# Designing a minibinder for a RimJ/RimL family N-acetyltransferase

How can a small helical protein grip a surface where greasy side chains lie among acidic residues and exposed backbone? Covering the greasy parts sheds water, but polar groups covered along with them need new partners. That is the problem posed by this site on a RimJ/RimL family protein N-acetyltransferase from Hyphomicrobiales.

Target sequence: MRHLQLSTRRASIRLFVPEDAPDIFASISPEITRHMAWDPPETEAAFADVWRSWLKTIEDGSEFHFVVRSRNDDRFLGVIGVHAALTGTPELGIWLRSEAHGLGFGRELIGTIIGWASESFPIRYFEYPVAEENIASRRIAEAYGGEVRGHRTNPKYRSLVYHIPPMRA

Starting binder, 79 residues: MKLNKKELALALGFGLELLAKTPVKKNPEKRKFLLEHAKEVAENEDQEGLKRFIRIVSLFVGISPEEVKKRIKEYIKKN

Every structure and binding outcome here is a computer prediction, not a measurement. Each mutant is made from, and compared with, the best design so far, called the template.

## L59K

What happens when lysine replaces Leu59 in the binder's third helix? Predicted affinity decreases sharply. Leu59 nestles against the target's Met1, Leu4, Phe64 and Phe121, and shares a backbone hydrogen bond with Met1. The mutant cannot be placed reliably, plausibly because a charge is costly in such oily surroundings.

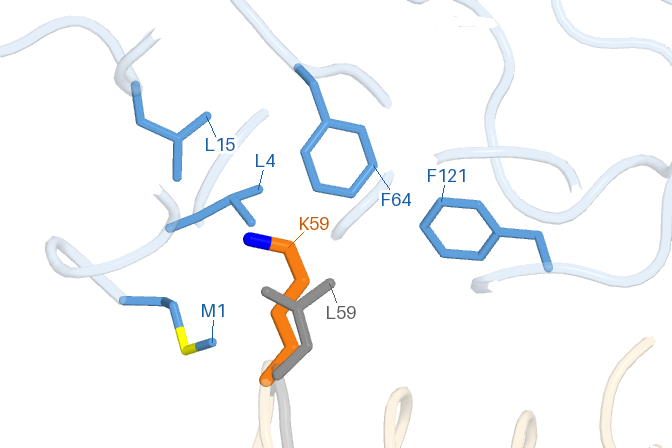
L59K beside the target's Met1, Leu4, Phe64 and Phe121, with the old side chain gray, the new one orange and target residues blue. Dashes in these pictures mark polar contacts in a single prediction; a bond that most other predictions lack is treated as absent in the text.

## R55D+L59M

How does the binder fare with these two swaps in helix 3? Computed binding goes far down. Arg55 lies along the target's Glu119 and Ser120, whereas Asp55 only grazes Glu119 and may be repelled by it. Met59 keeps the target's Phe64 and Phe121 and adds Trp116, but loses Met1 and Leu4. Either swap could be responsible.

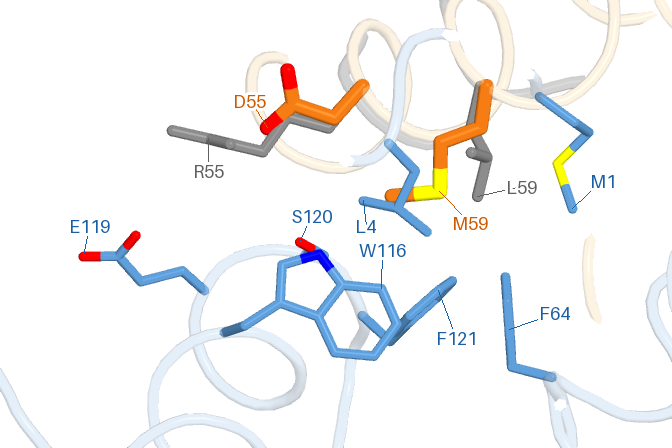
R55D+L59M with the target's Met1, Leu4, Phe64, Trp116, Glu119, Ser120 and Phe121.

## F33H

What does histidine do in place of Phe33, in helix 2? It brings a large decrease in predicted affinity. Phe33 covers the target's loop residues Leu86, Thr87, Gly88 and Pro122, while the mutant has no dependable binding position. Histidine's smaller, more polar ring is probably a poor cover for this patch.

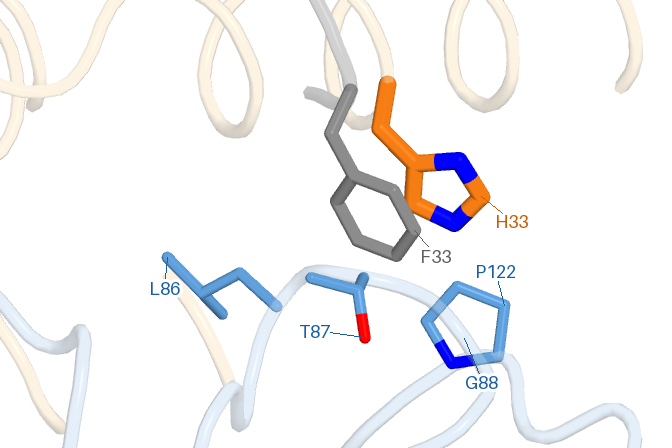
F33H with the target's Leu86, Thr87, Gly88 and Pro122.

## K30F+L59W

What comes of aromatic swaps in helices 2 and 3? Computed binding goes down. Phe30 retains Lys30's contact with the target's Leu86, but gives up Ser62 and a hydrogen bond to the Ala85 backbone. Trp59 keeps the target's Leu4 and Phe64, trading Met1 and Phe121 for Arg2 and Leu15. A new hydrogen bond from binder Asn27 to the target's Asp60 backbone apparently cannot offset the combined changes.

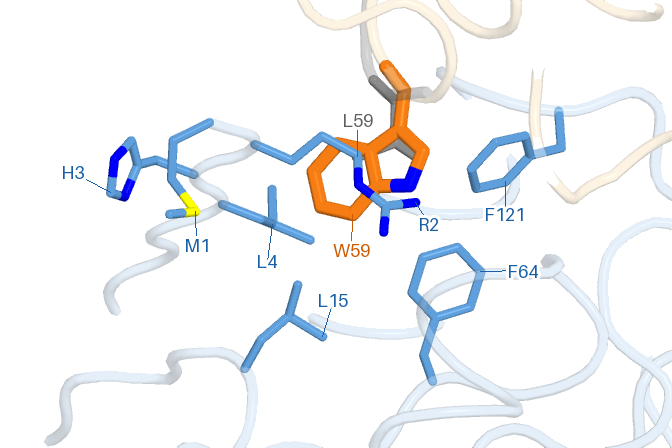
L59W with the target's Met1, Arg2, Leu4, Leu15, Phe64 and Phe121.

## I56W+L59W

And with two tryptophans in helix 3? Predicted affinity decreases steeply, and the modelled complex becomes uncertain. The template's Ile56 and Leu59 both rest on the target's Phe121. Two bulky rings a helical turn apart may crowd that spot, though their separate effects are unknown.

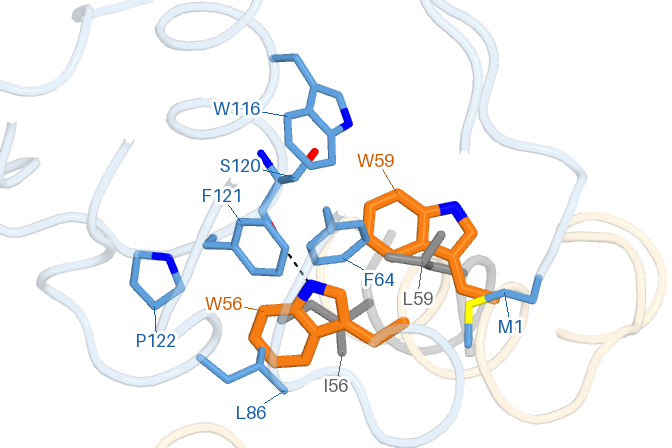
I56W+L59W with the target's Met1, Phe64, Trp116 and Phe121.

## R52T

How does threonine compare with Arg52 in helix 3? Computed binding goes down. Arg52 hydrogen-bonds to the backbone of the target's Ser118 and stretches along Glu119, Ser120 and Phe121. Thr52 retains only Phe121, suggesting that it is too short to span this stretch.

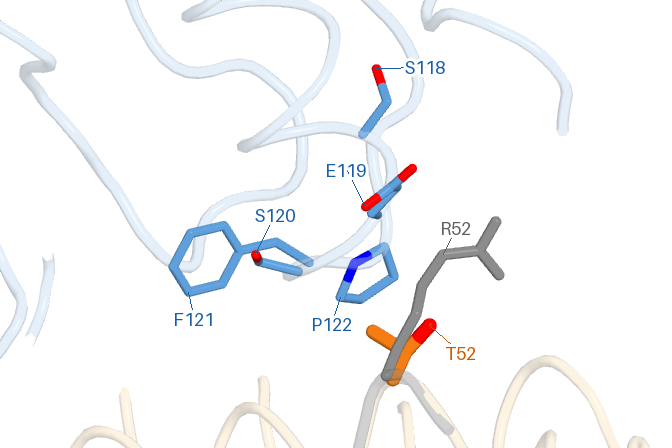
R52T with the target's Ser118, Glu119, Ser120 and Phe121.

## R52S

What about serine at the same position? Predicted affinity decreases here too. Ser52 finds a hydrogen bond to the target's Ser120 backbone, but loses arginine's bond to Ser118 and its broad contact. The nearer bond seems an inadequate substitute.

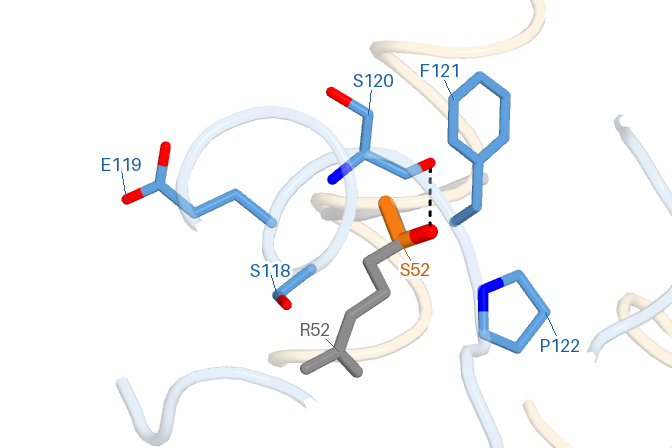
R52S with the target's Ser118, Glu119, Ser120 and Phe121.

## L59M+F60Y

What follows from swapping these neighbors in helix 3? The pair sends computed binding down. Met59 exchanges the target's Leu4 for Trp116. Tyr60 keeps Phe60's contacts with the target's Gly61 and Leu86, adding Met1 and a hydrogen bond to the Gly61 backbone. Binder Pro23 also leaves the target's Asp60. The losses may outweigh the gains, but neither swap can be singled out.

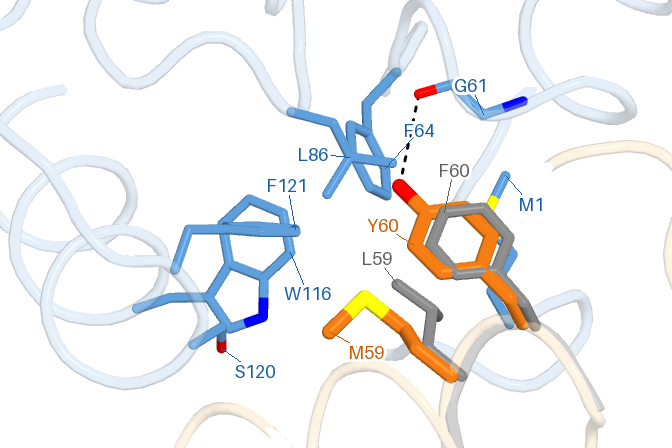
L59M+F60Y with the target's Met1, Gly61, Phe64, Leu86 and Trp116.

## P23L+K30N

What is the effect of pairing a loop swap with one in helix 2? Predicted affinity increases, and this mutant becomes the template. Asn30 still touches the target's Leu86, but hydrogen-bonds to the Asp60 backbone in place of Lys30's contacts with Ala85 and Ser62. Leu23 keeps the target's Glu59 and releases Asp60, while binder Phe33 loses the target's Gly88. Asparagine's short amide may suit the exposed backbone, although the gain belongs to the pair.

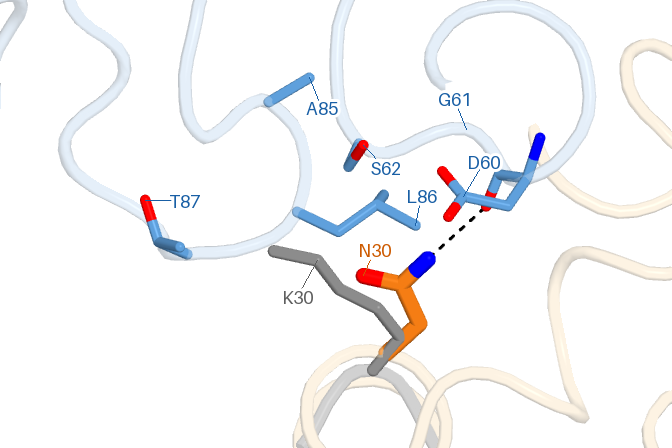
K30N with the target's Asp60, Ser62, Ala85 and Leu86.

## F33M+R55A

How does this template respond to methionine at 33 and alanine at 55? Computed binding goes down heavily, with no trustworthy arrangement of the two proteins. The swaps remove the ring covering the target's Leu86, Thr87 and Pro122, along with an arginine that here hydrogen-bonds to the target's Glu119 backbone. Either loss could matter.

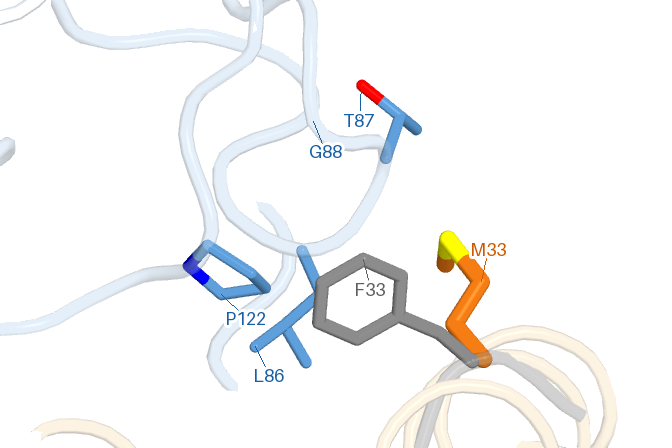
F33M with the target's Leu86, Thr87, Gly88 and Pro122.

## L59E

What does a negative charge do at position 59? The decrease in predicted affinity is large. Glu59 forms a salt bridge with the target's Arg2 and still touches Leu4, but abandons Met1, Phe64 and Phe121. Together with L59K, this suggests that neither charge can replace leucine's hydrophobic fit.

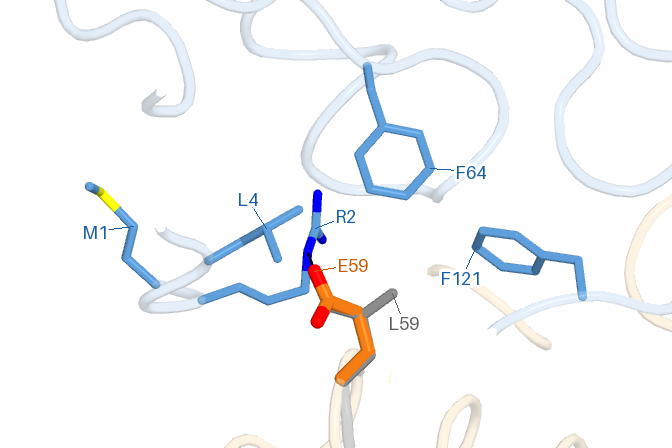
L59E with the target's Met1, Arg2, Leu4, Phe64 and Phe121.

## L23Y

How does tyrosine perform at loop position 23? Computed binding stays about level, so the template keeps leucine. Both side chains lean on the target's Glu59, and binder Phe33 regains the target's Gly88. The larger ring finds no additional partner.

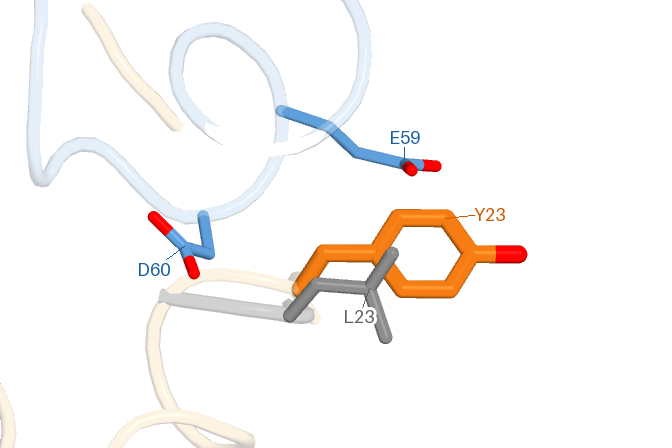
L23Y with the target's Glu59 and Asp60.

## L23G

And glycine there? Computed binding goes up, making this the new template. Gly23 merely brushes the target's Glu59 and Asp60, yet binder Phe33 recovers the target's Gly88 and binder Leu34 reaches its Leu86. A more flexible loop may let helix 2 settle closer. The Gly88 contact alone is an unlikely explanation, since L23Y restores it too.

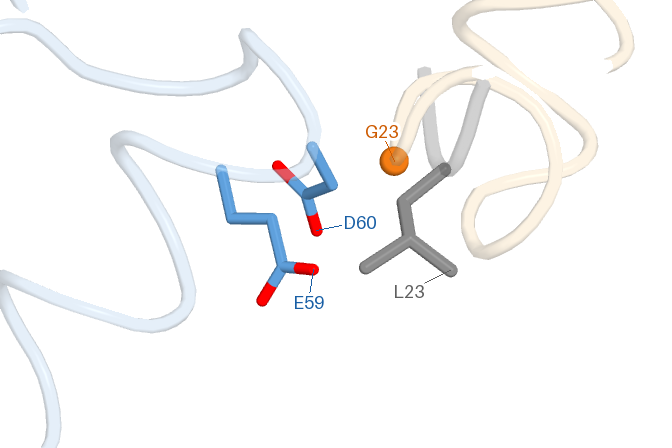
L23G with the target's Glu59 and Asp60.

## R52Q

What happens with glutamine in place of Arg52? Predicted affinity is essentially unchanged, and arginine stays. Gln52 loses the target's Glu119 but keeps Ser120, Phe121 and the Ser118 backbone bond, and adds a bond to the Phe121 backbone. Set beside threonine and serine, this implies that reach and hydrogen bonding matter more here than charge.

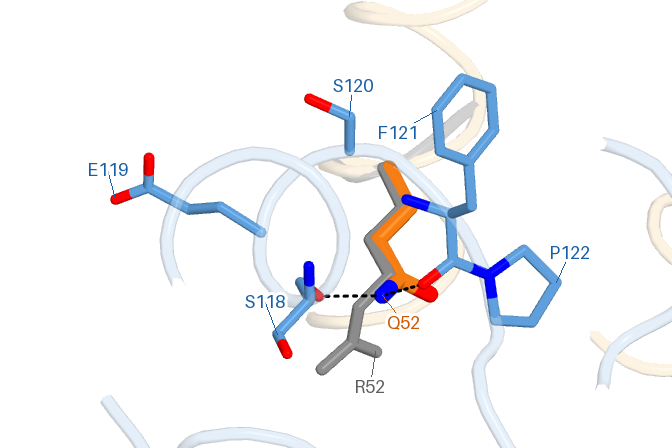
R52Q with the target's Ser118, Glu119, Ser120 and Phe121.

## N30Q+L59M

What results from glutamine at 30 with methionine at 59? Predicted affinity decreases. Gln30 preserves Asn30's contacts and adds a hydrogen bond to the target's Ser62 backbone, while Met59 loses the target's Leu4. Binder Val24 gains the target's Leu86, but binder Lys26, Asn27 and Leu34 part from Glu59, Asp60 and Leu86 respectively, breaking Lys26's salt bridge. The interface appears to shift, and either swap could be the cause.

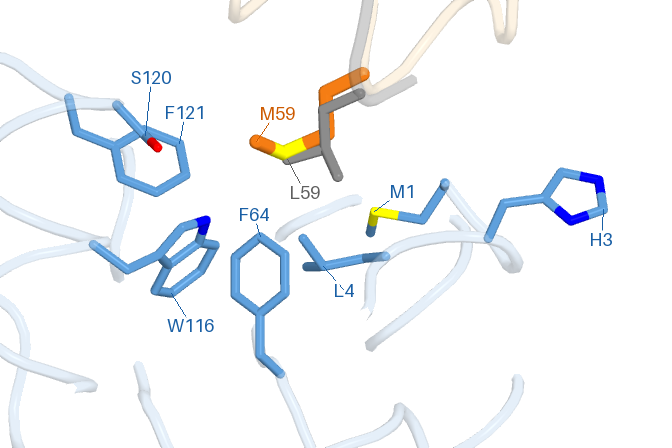
L59M with the target's Met1, Leu4, Phe64 and Phe121.

## What this target wants

The best design differs from the start by P23G+K30N. Its predicted affinity is far higher, and its interface is modelled with confidence.

Final sequence: MKLNKKELALALGFGLELLAKTGVKKNPENRKFLLEHAKEVAENEDQEGLKRFIRIVSLFVGISPEEVKKRIKEYIKKN

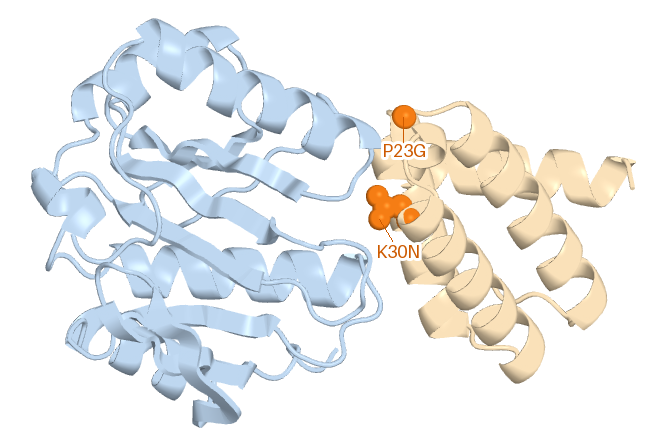
The final complex, with the target pale blue, the binder pale orange and side chains that differ from the start as orange spheres.

The predictions favor a hydrophobic center: binder Leu59 against the target's Met1, Leu4, Phe64 and Phe121, and binder Phe33 over its Leu86 loop and Pro122. The binder's Leu34, Ile56 and Phe60 extend this surface, though none is tested alone.

Around that center, they favor polar side chains that reach the target's backbone: arginine or glutamine at 52 for Ser118, and asparagine at 30 for Asp60, although Asn30 arrives only as half of a pair. Binder Lys26 and Arg55 form salt bridges with the target's Glu59 and Glu119. At loop position 23, glycine is preferred to leucine or tyrosine.

The predictions argue against a charge at 59, histidine at 33 and short side chains at 52. Every mutant with methionine or tryptophan at 59, or without Arg55, also loses computed binding, always alongside another swap. A new hydrogen bond or salt bridge is no assurance of higher predicted affinity when existing contacts are given up for it.